Researcher: The binder covers a largely helical surface of gluconokinase, along with a strand and some neighbouring loops. These are the starting sequences.

Target: MVKVFIVFGPAGCGKTSVATSLAQAFNAPFIEGDTLHSKENIEKMRNGIPLTDNDRWQWLRSIRDNFVKLAQNLNADKLVFVTCSALKLSYRTVLREVGEKNITVAFICLRASRNNLSQRLTNRKGHYMSASMLDSQLEIFEEPKEDEPNVWFVDANQKLEDIISQLKNRINSSIL

Binder, 70 residues: DDAELIAYYMEKFARAYATFRQLLKKAGGNPEQRRLYKLGFMIQYSSILEIFLEDLEEERRERERERERQ

Here is the predicted structure of the unmutated complex.
């Protein structure tokens, strides 16, 4: 059984830092979902134009197909870490549709205040996401409810080392 | 035009490569870690390349359509 953990949340929540730190801690491969956007999607985001749901379906399927292909090349009991904003339930549903019994998908929701998200974005060079795009993401964000399967919540306002320590403990408990 | 599209995709490759280098640096001489990080990078790289080739082909078709509108 290969376990895929999708680290998700709005822009600036620390997805890549958390996912790469976990990949290092668990000797696991990593996929950065933002790299799979088409040029058209990137241009819209650079110009402050929010993506629609229709802009995202092909991108979400590309992320899923990537981590499924990666998992198929792994031995059992390996982990995979993936980043994706995955803001809506429908987006997370696409990512769960792996079509294989030997792959499980869990989501790690990074929750952070708007102020922390905004500050982190202004410090990132070369990123195509502006502060106005953050507000549009927060507006559409469908935080997972109790009945959504395999979702974990983490306070991402904490220091990275504390976030990683909590997640390491929880992941280790889940693989026993 | 192709040069602008190539520049966009070179940035995407560079981002993926930078993350891969950081992971390799942390792995040191550990052969199993290095193998896993290479695998993740190779899968991701091939998908970026597929998206790039699709976008490149679409830009060619758009230029052809624009010529035909004259």
């Amino acid at each position: 059984m290969v376990k895929v953990f999708i680290v998700f949340g709005p822009a600036g929540c620390g997805k890549t830092s958390v996912a790469t730190s976990l990949a290092q801690a668990f000797n696991a491969p990593f996929i950065e979902g933002d790299t799979l956007h088409s040029k058209e999607n990137i241009e819209k985001m650079r110009n402050g134009i929010p993506l629609t749901d229709n802009d995202r379906w092909q991108w979400l399927r590309s992320i899923r197909d990537n981590f499924v292909k990666l998992a198929q090349n792994l031995n059992a009991d390996k982990l995979v870490f993936v980043t994706c904003s995955a803001l809506k339930l429908s987006y997370r549903t696409v990512l769960r549709e792996v079509g294989e019994k030997n792959i499980t998908v869990a989501f790690i929701c990074l929750r952070a205040s708007r102020n922390n998200l905004s500050q982190r974005l202004t410090n990132r060079k070369g990123h195509y996401m502006s502060a106005s795009m953050l507000d549009s993401q927060l507006e559409i964000f469908e935080e997972p409810k109790e009945d959504e399967p395999n979702v974990w919540f983490v306070d991402a306002n904490q220091k990275l080392e504390d976030i990683i320590s909590q997640l390491k403990n929880r992941i280790n408990s889940s693989i026993l | 035009d192709d040069a602008e599209l190539i520049a966009y995709y070179m940035e995407k490759f560079a981002r993926a490569y930078a993350t891969f280098r950081q992971l390799l640096k942390k792995a040191g001489g550990n052969p199993e870690q290095r193998r896993l990080y290479k695998l993740g990078f190779m899968i991701q790289y091939s998908s970026i390349l597929e998206i790039f080739l699709e976008d490149l082909e679409e830009e060619r078709r758009e230029r052809e359509r624009e010529r035909e509108r004259q």

How do they meet?

Modeller: Two binder helices lie across that surface. The first runs past target K39, T35, F30 and Q24, while the second reaches from target N27 over N66, K69 and L70 to L36. Every structure and binding effect we discuss is computed, with none measured in a laboratory. Each step changes the incumbent, meaning the best binder so far, and is judged against it.

Researcher: Can the E32Y variant out-bind the starting design?

Modeller: No, it is predicted to fall short. Binder E32, on the second helix, forms a salt bridge with target K78, which neutral tyrosine cannot do. Losing that pairing may be the cost, but the variant has no reliable pose to inspect. The starting design stays.

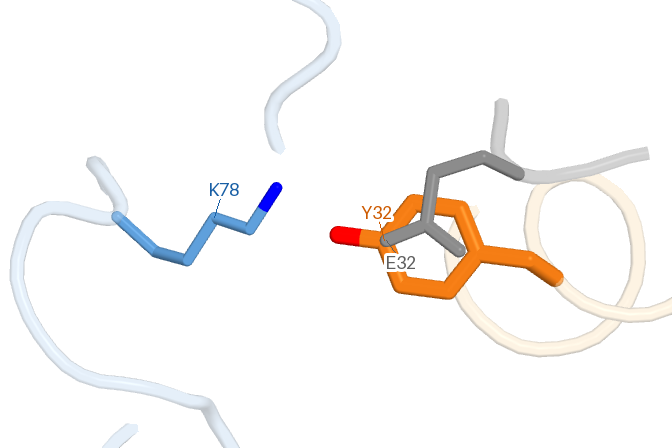
Binder E32Y laid onto the earlier pose near target K78, with the old side chain gray, the new one orange and target residues blue. Here and below, any dashes link polar atoms that lie close in one sampled model; some don't hold up in repeat predictions, and the text doesn't count them.

Researcher: Do K12Y, T19L and L39V together reduce affinity?

Modeller: Yes, predicted affinity decreases. On the first helix, binder K12 hydrogen-bonds to the backbone of target T35 and H37, and binder T19 rests on target F30. On the second, binder L39 lies against target L70 and N73. The variant's placement is uncertain and the changes come together, so none can be singled out. All are dropped.

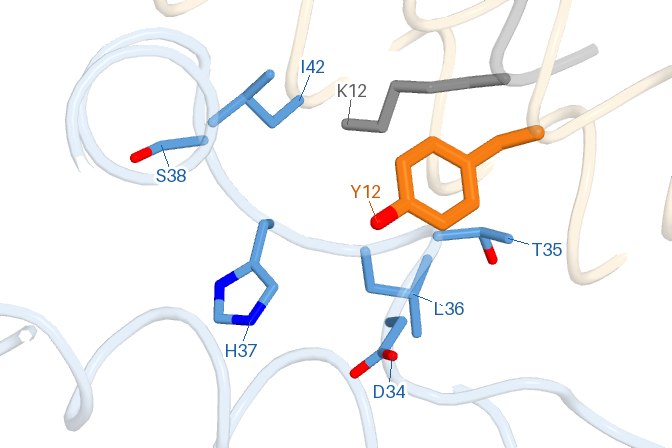
Binder K12Y beside target residues D34 to S38 and I42.

Researcher: Tighter or looser binding after Q33A?

Modeller: Much tighter, by the prediction. Binder Q33, early in the second helix, both touches and hydrogen-bonds to target N27. Alanine keeps the touch without the bond. It favors helices and takes little room, so it may let this end settle against the target more easily. Q33A joins the incumbent.

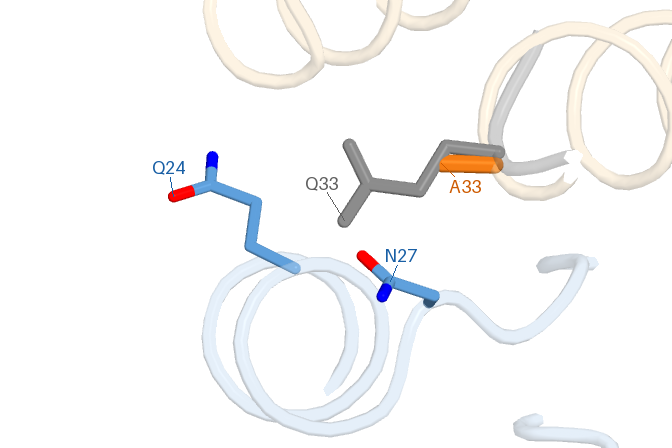
Binder Q33A with target Q24 and N27.

Researcher: Is T19W worth it?

Modeller: Probably not; binding is predicted to fall sharply. Binder T19 contacts target F30, and tryptophan extends that reach to target T16 and T20. The wider contact brings no reward, perhaps because such a large, rigid ring strains the fit of the first helix. Threonine stays.

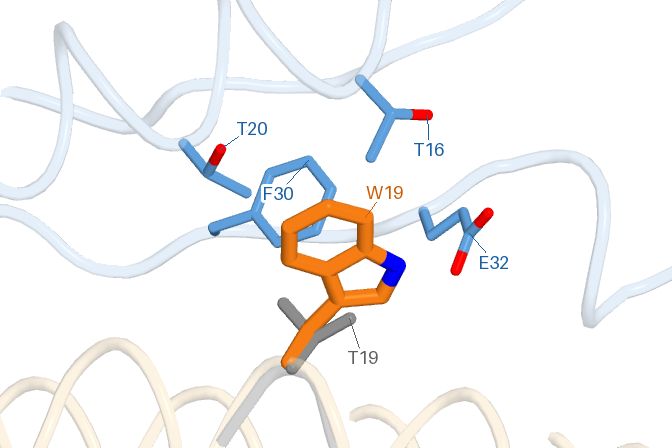
Binder T19W among target T16, T20, F30 and E32.

Researcher: My colleague thinks the L23P variant binds more poorly than the incumbent. Is that true?

Modeller: Yes, predicted binding is far weaker. Binder L23 leans on target Q24 from the first helix. Proline lacks the backbone NH that a helix needs for hydrogen bonding, so distortion is a likely cause, though the variant cannot be placed with confidence. Leucine is retained.

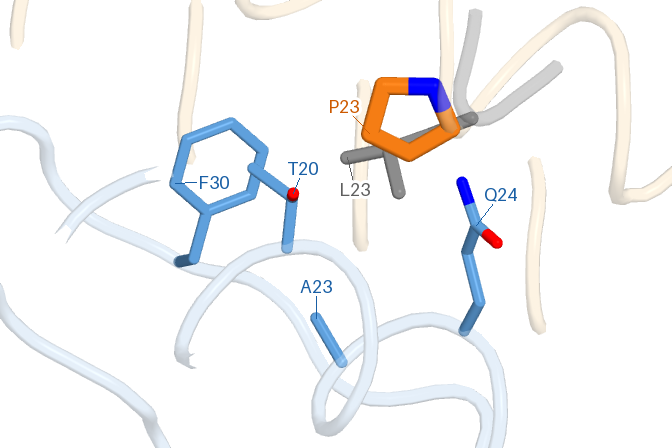
Binder L23P near target T20, A23, Q24 and F30.

Researcher: Are E32R, Y37F and L39M together expected to enhance or reduce affinity?

Modeller: They are expected to do neither. All sit on the second helix. Binder R32 pairs with target D77 in place of K78, suggesting that either charge can find a partner here. Binder F37 loses tyrosine's hydrogen bond to the backbone of target A23 but lies against A23, N27 and A28. Binder M39 keeps leucine's contacts with target L70, N73 and L74. Gains and losses could be cancelling, and the incumbent stands.

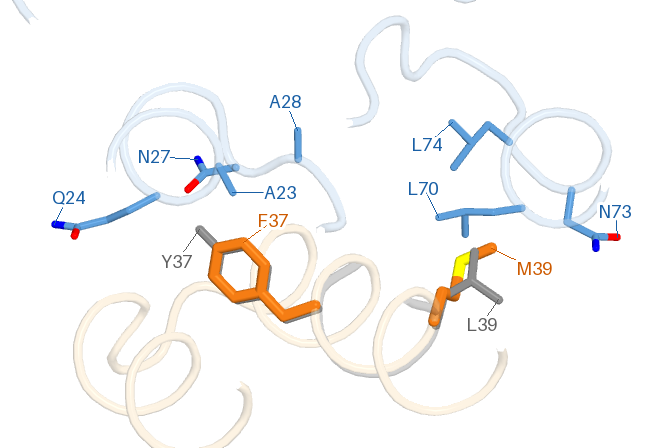
Binder Y37F and L39M with target A23, Q24, N27, A28, L70, N73 and L74.

Researcher: Can K26N out-bind the incumbent?

Modeller: No, the prediction is a tie. At the end of the binder's first helix, asparagine touches target Q24 just as lysine does, so that contact seems to need neither length nor charge. Lysine stays.

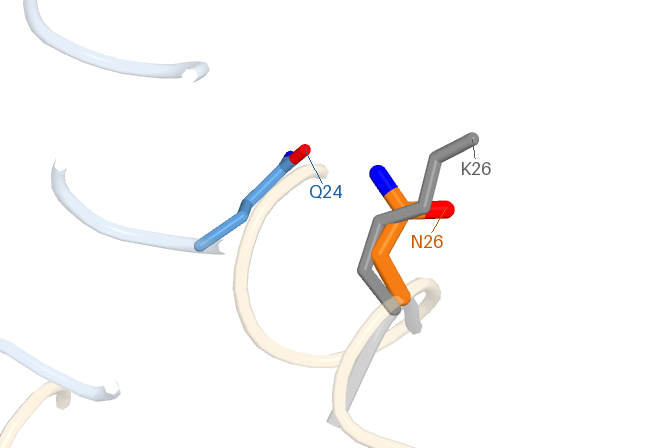
Binder K26N next to target Q24.

Researcher: Does N30Y reduce affinity?

Modeller: Yes, computed affinity drops steeply. Binder N30, in the loop between the helices, only grazes target N27, and tyrosine finds no lasting partner. Farther off, binder K12 and Q44 lose their hydrogen bonds to target T35, although Q44 gains one to the backbone of target F30. Asparagine suits tight turns, so replacing it may shift how the helices sit. The change is discarded.

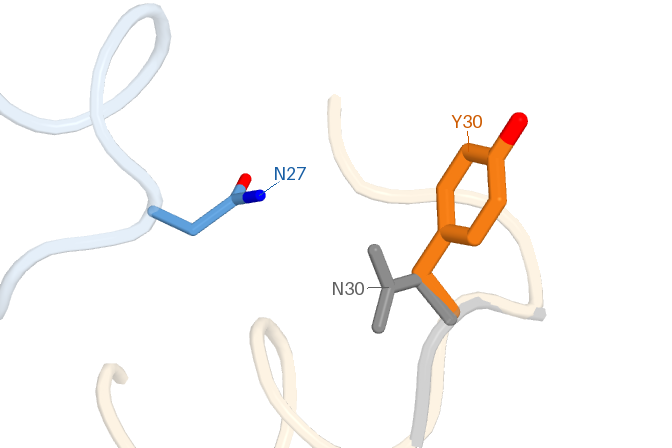
Binder N30Y near target N27.

Researcher: Tighter or looser after L36N?

Modeller: Tighter, in the model. Binder L36, on the second helix, merely brushes target N27, P29, L74 and K78. Asparagine hydrogen-bonds to the backbone of target N27 and nestles against A28 and P29. A short polar side chain seems to suit the exposed backbone of this target loop. The incumbent now carries Q33A and L36N.

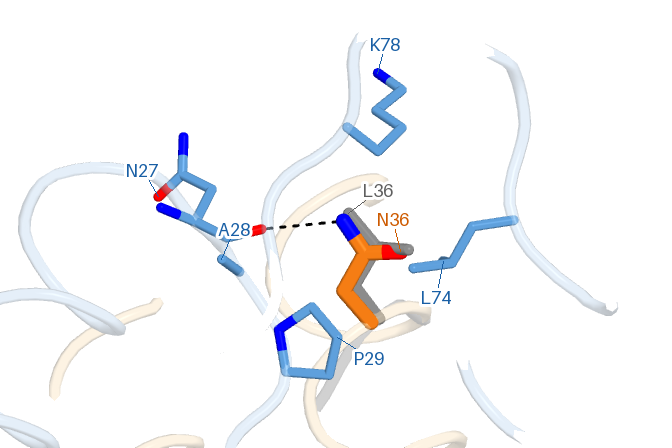
Binder L36N with target N27, A28, P29, L74 and K78.

Researcher: What about Y8F, N30Y and I48V together? Worth it?

Modeller: Probably not; a large loss of binding is predicted. On the first helix, binder F8 keeps the contacts with target K39 and I42, and on the second, binder V48 still meets target T35. Binder Y30 again has no stable partner, and binder R15 loses its salt bridge to target E32. Since N30Y fares badly alone, it is the likeliest cause, leaving the other changes unresolved. None is kept.

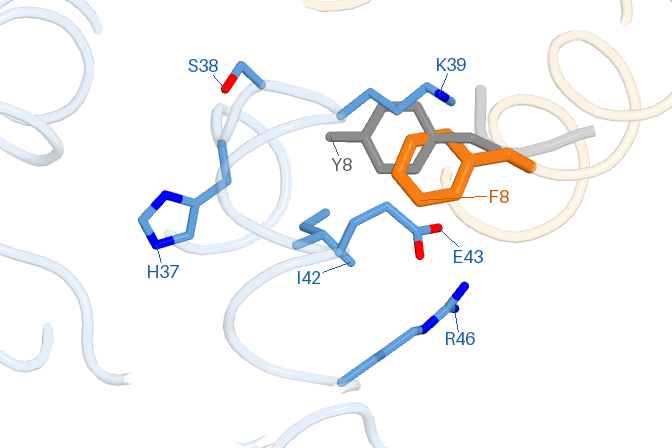
Binder Y8F with target H37, S38, K39, I42, E43 and R46.

Researcher: My colleague expects I51Q to weaken binding. Do you agree?

Modeller: No, predicted binding is comparable. Binder I51, on the second helix, rests against target L36, whereas glutamine hydrogen-bonds to that residue's backbone. Elsewhere the binder gains contacts with target F30 and loses some with T35 and K39. It looks like an even trade, and isoleucine stays.

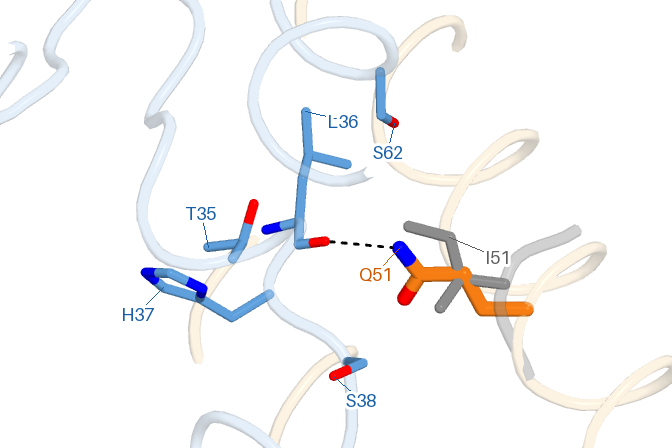
Binder I51Q with target T35, L36, H37, S38 and S62.

Researcher: Is E58K expected to enhance or reduce affinity?

Modeller: Neither is expected. Binder E58, far along the second helix, has no consistent target contact, while lysine forms a salt bridge with target E40. Such a pair at the rim may gain little because water competes for both charges. The incumbent is unchanged.

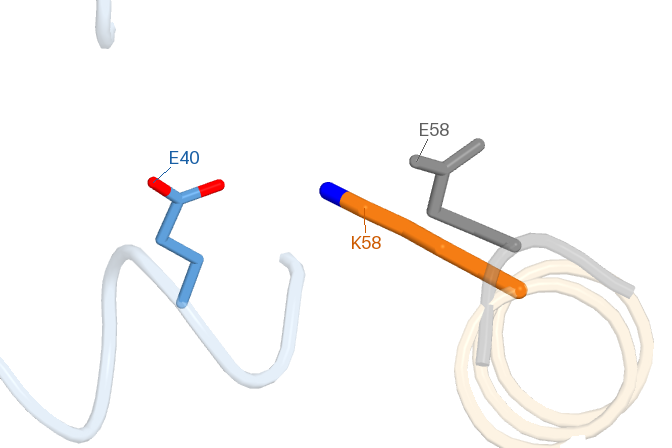
Binder E58K and target E40.

Researcher: Can a variant with K12M, T19I and S46E out-bind the incumbent?

Modeller: Yes, it is predicted to. Binder M12 gives up lysine's bonds to the target backbone and lays its nonpolar chain against target T35 and I42. Binder I19, far smaller than tryptophan, keeps target F30 and adds E32. On the second helix, binder S46 hardly reaches target K69, but glutamate forms a salt bridge with it. Binder R15 also gains a bridge to target D34, while binder Q44 loses its bond to target T35. Better packing and charge pairing could both contribute, but the credit belongs to the set, which joins the incumbent.

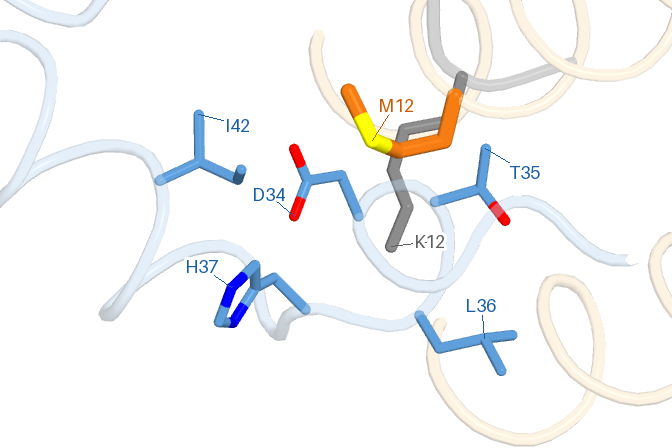
Binder K12M with target D34, T35, L36, H37 and I42.

Researcher: Does I51Q reduce affinity on this background?

Modeller: No, predicted affinity holds steady. Binder residue 51 swaps its contact with target L36 for one with S38. Binder Q44 regains its bond to target T35, while the backbone of binder I43 loses its bond to target N66. The position again seems tolerant, and isoleucine remains.

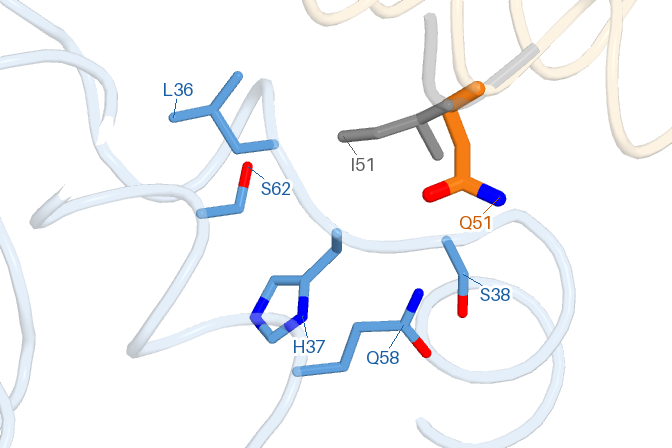
Binder I51Q with target L36, H37, S38, Q58 and S62.

Researcher: Tighter or looser with I51Q, E54R and E58K together?

Modeller: Neither, really, according to the prediction. Binder Q51 touches target S38 and hydrogen-bonds to target Q58. Binder E54 has no regular partner, and arginine only skims target Q58. Binder K58 again pairs with target E40, while binder I43 loses its backbone bond to target N66. New polar contacts along this stretch of the second helix seem to add little, so the incumbent holds.

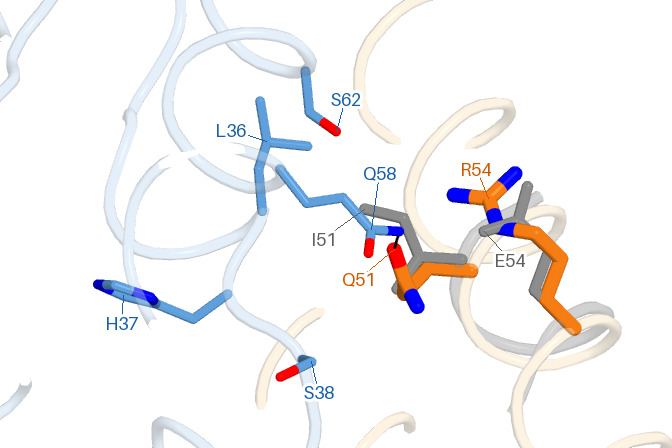
Binder I51Q and E54R with target L36, H37, S38, Q58 and S62.

Researcher: Which design comes out best overall?

Modeller: The one carrying K12M, T19I, Q33A, L36N and S46E. It is predicted to bind far better than the start, with a confidently modelled interface.

Its sequence is: DDAELIAYYMEMFARAYAIFRQLLKKAGGNPEARRNYKLGFMIQYESILEIFLEDLEEERRERERERERQ

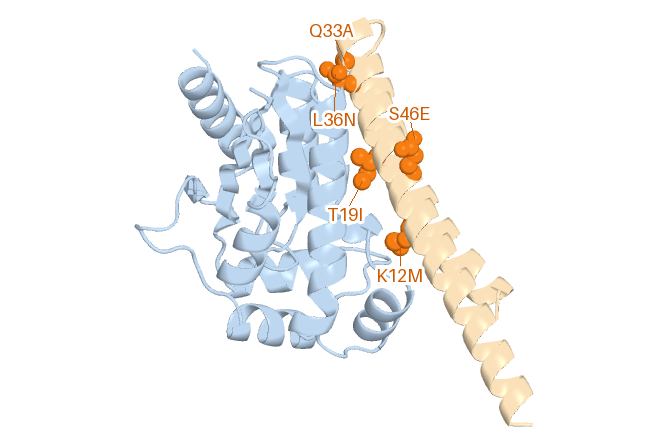
The final complex, with the target pale blue, the binder pale orange and side chains that differ from the start as orange spheres.

Researcher: So what does this target want from a binder?

Modeller: Around target N27 to P29, the predictions favor compact side chains: alanine at binder 33, and asparagine at binder 36 to bond with the backbone. They also favor, as a set, medium-sized nonpolar residues at binder 12 and 19, facing target T35, I42 and F30, with glutamate at binder 46 opposite target K69.

The rest of the modelled interface is mostly not tested one change at a time. Binder Y8 and Y9 lie against target K39, binder Y37 against A23, and binder L39 and I43 against L70. Binder Q44 and S47 supply hydrogen bonds, while binder E11, R15 and E32 meet opposite charges on the target.

The predictions argue against tryptophan at binder 19, proline at 23, and tyrosine at 30 or 32. Binder 26, 51 and 58 tolerate the substitutions tried, but extra polar contacts at 51 and 58 bring no predicted gain in binding.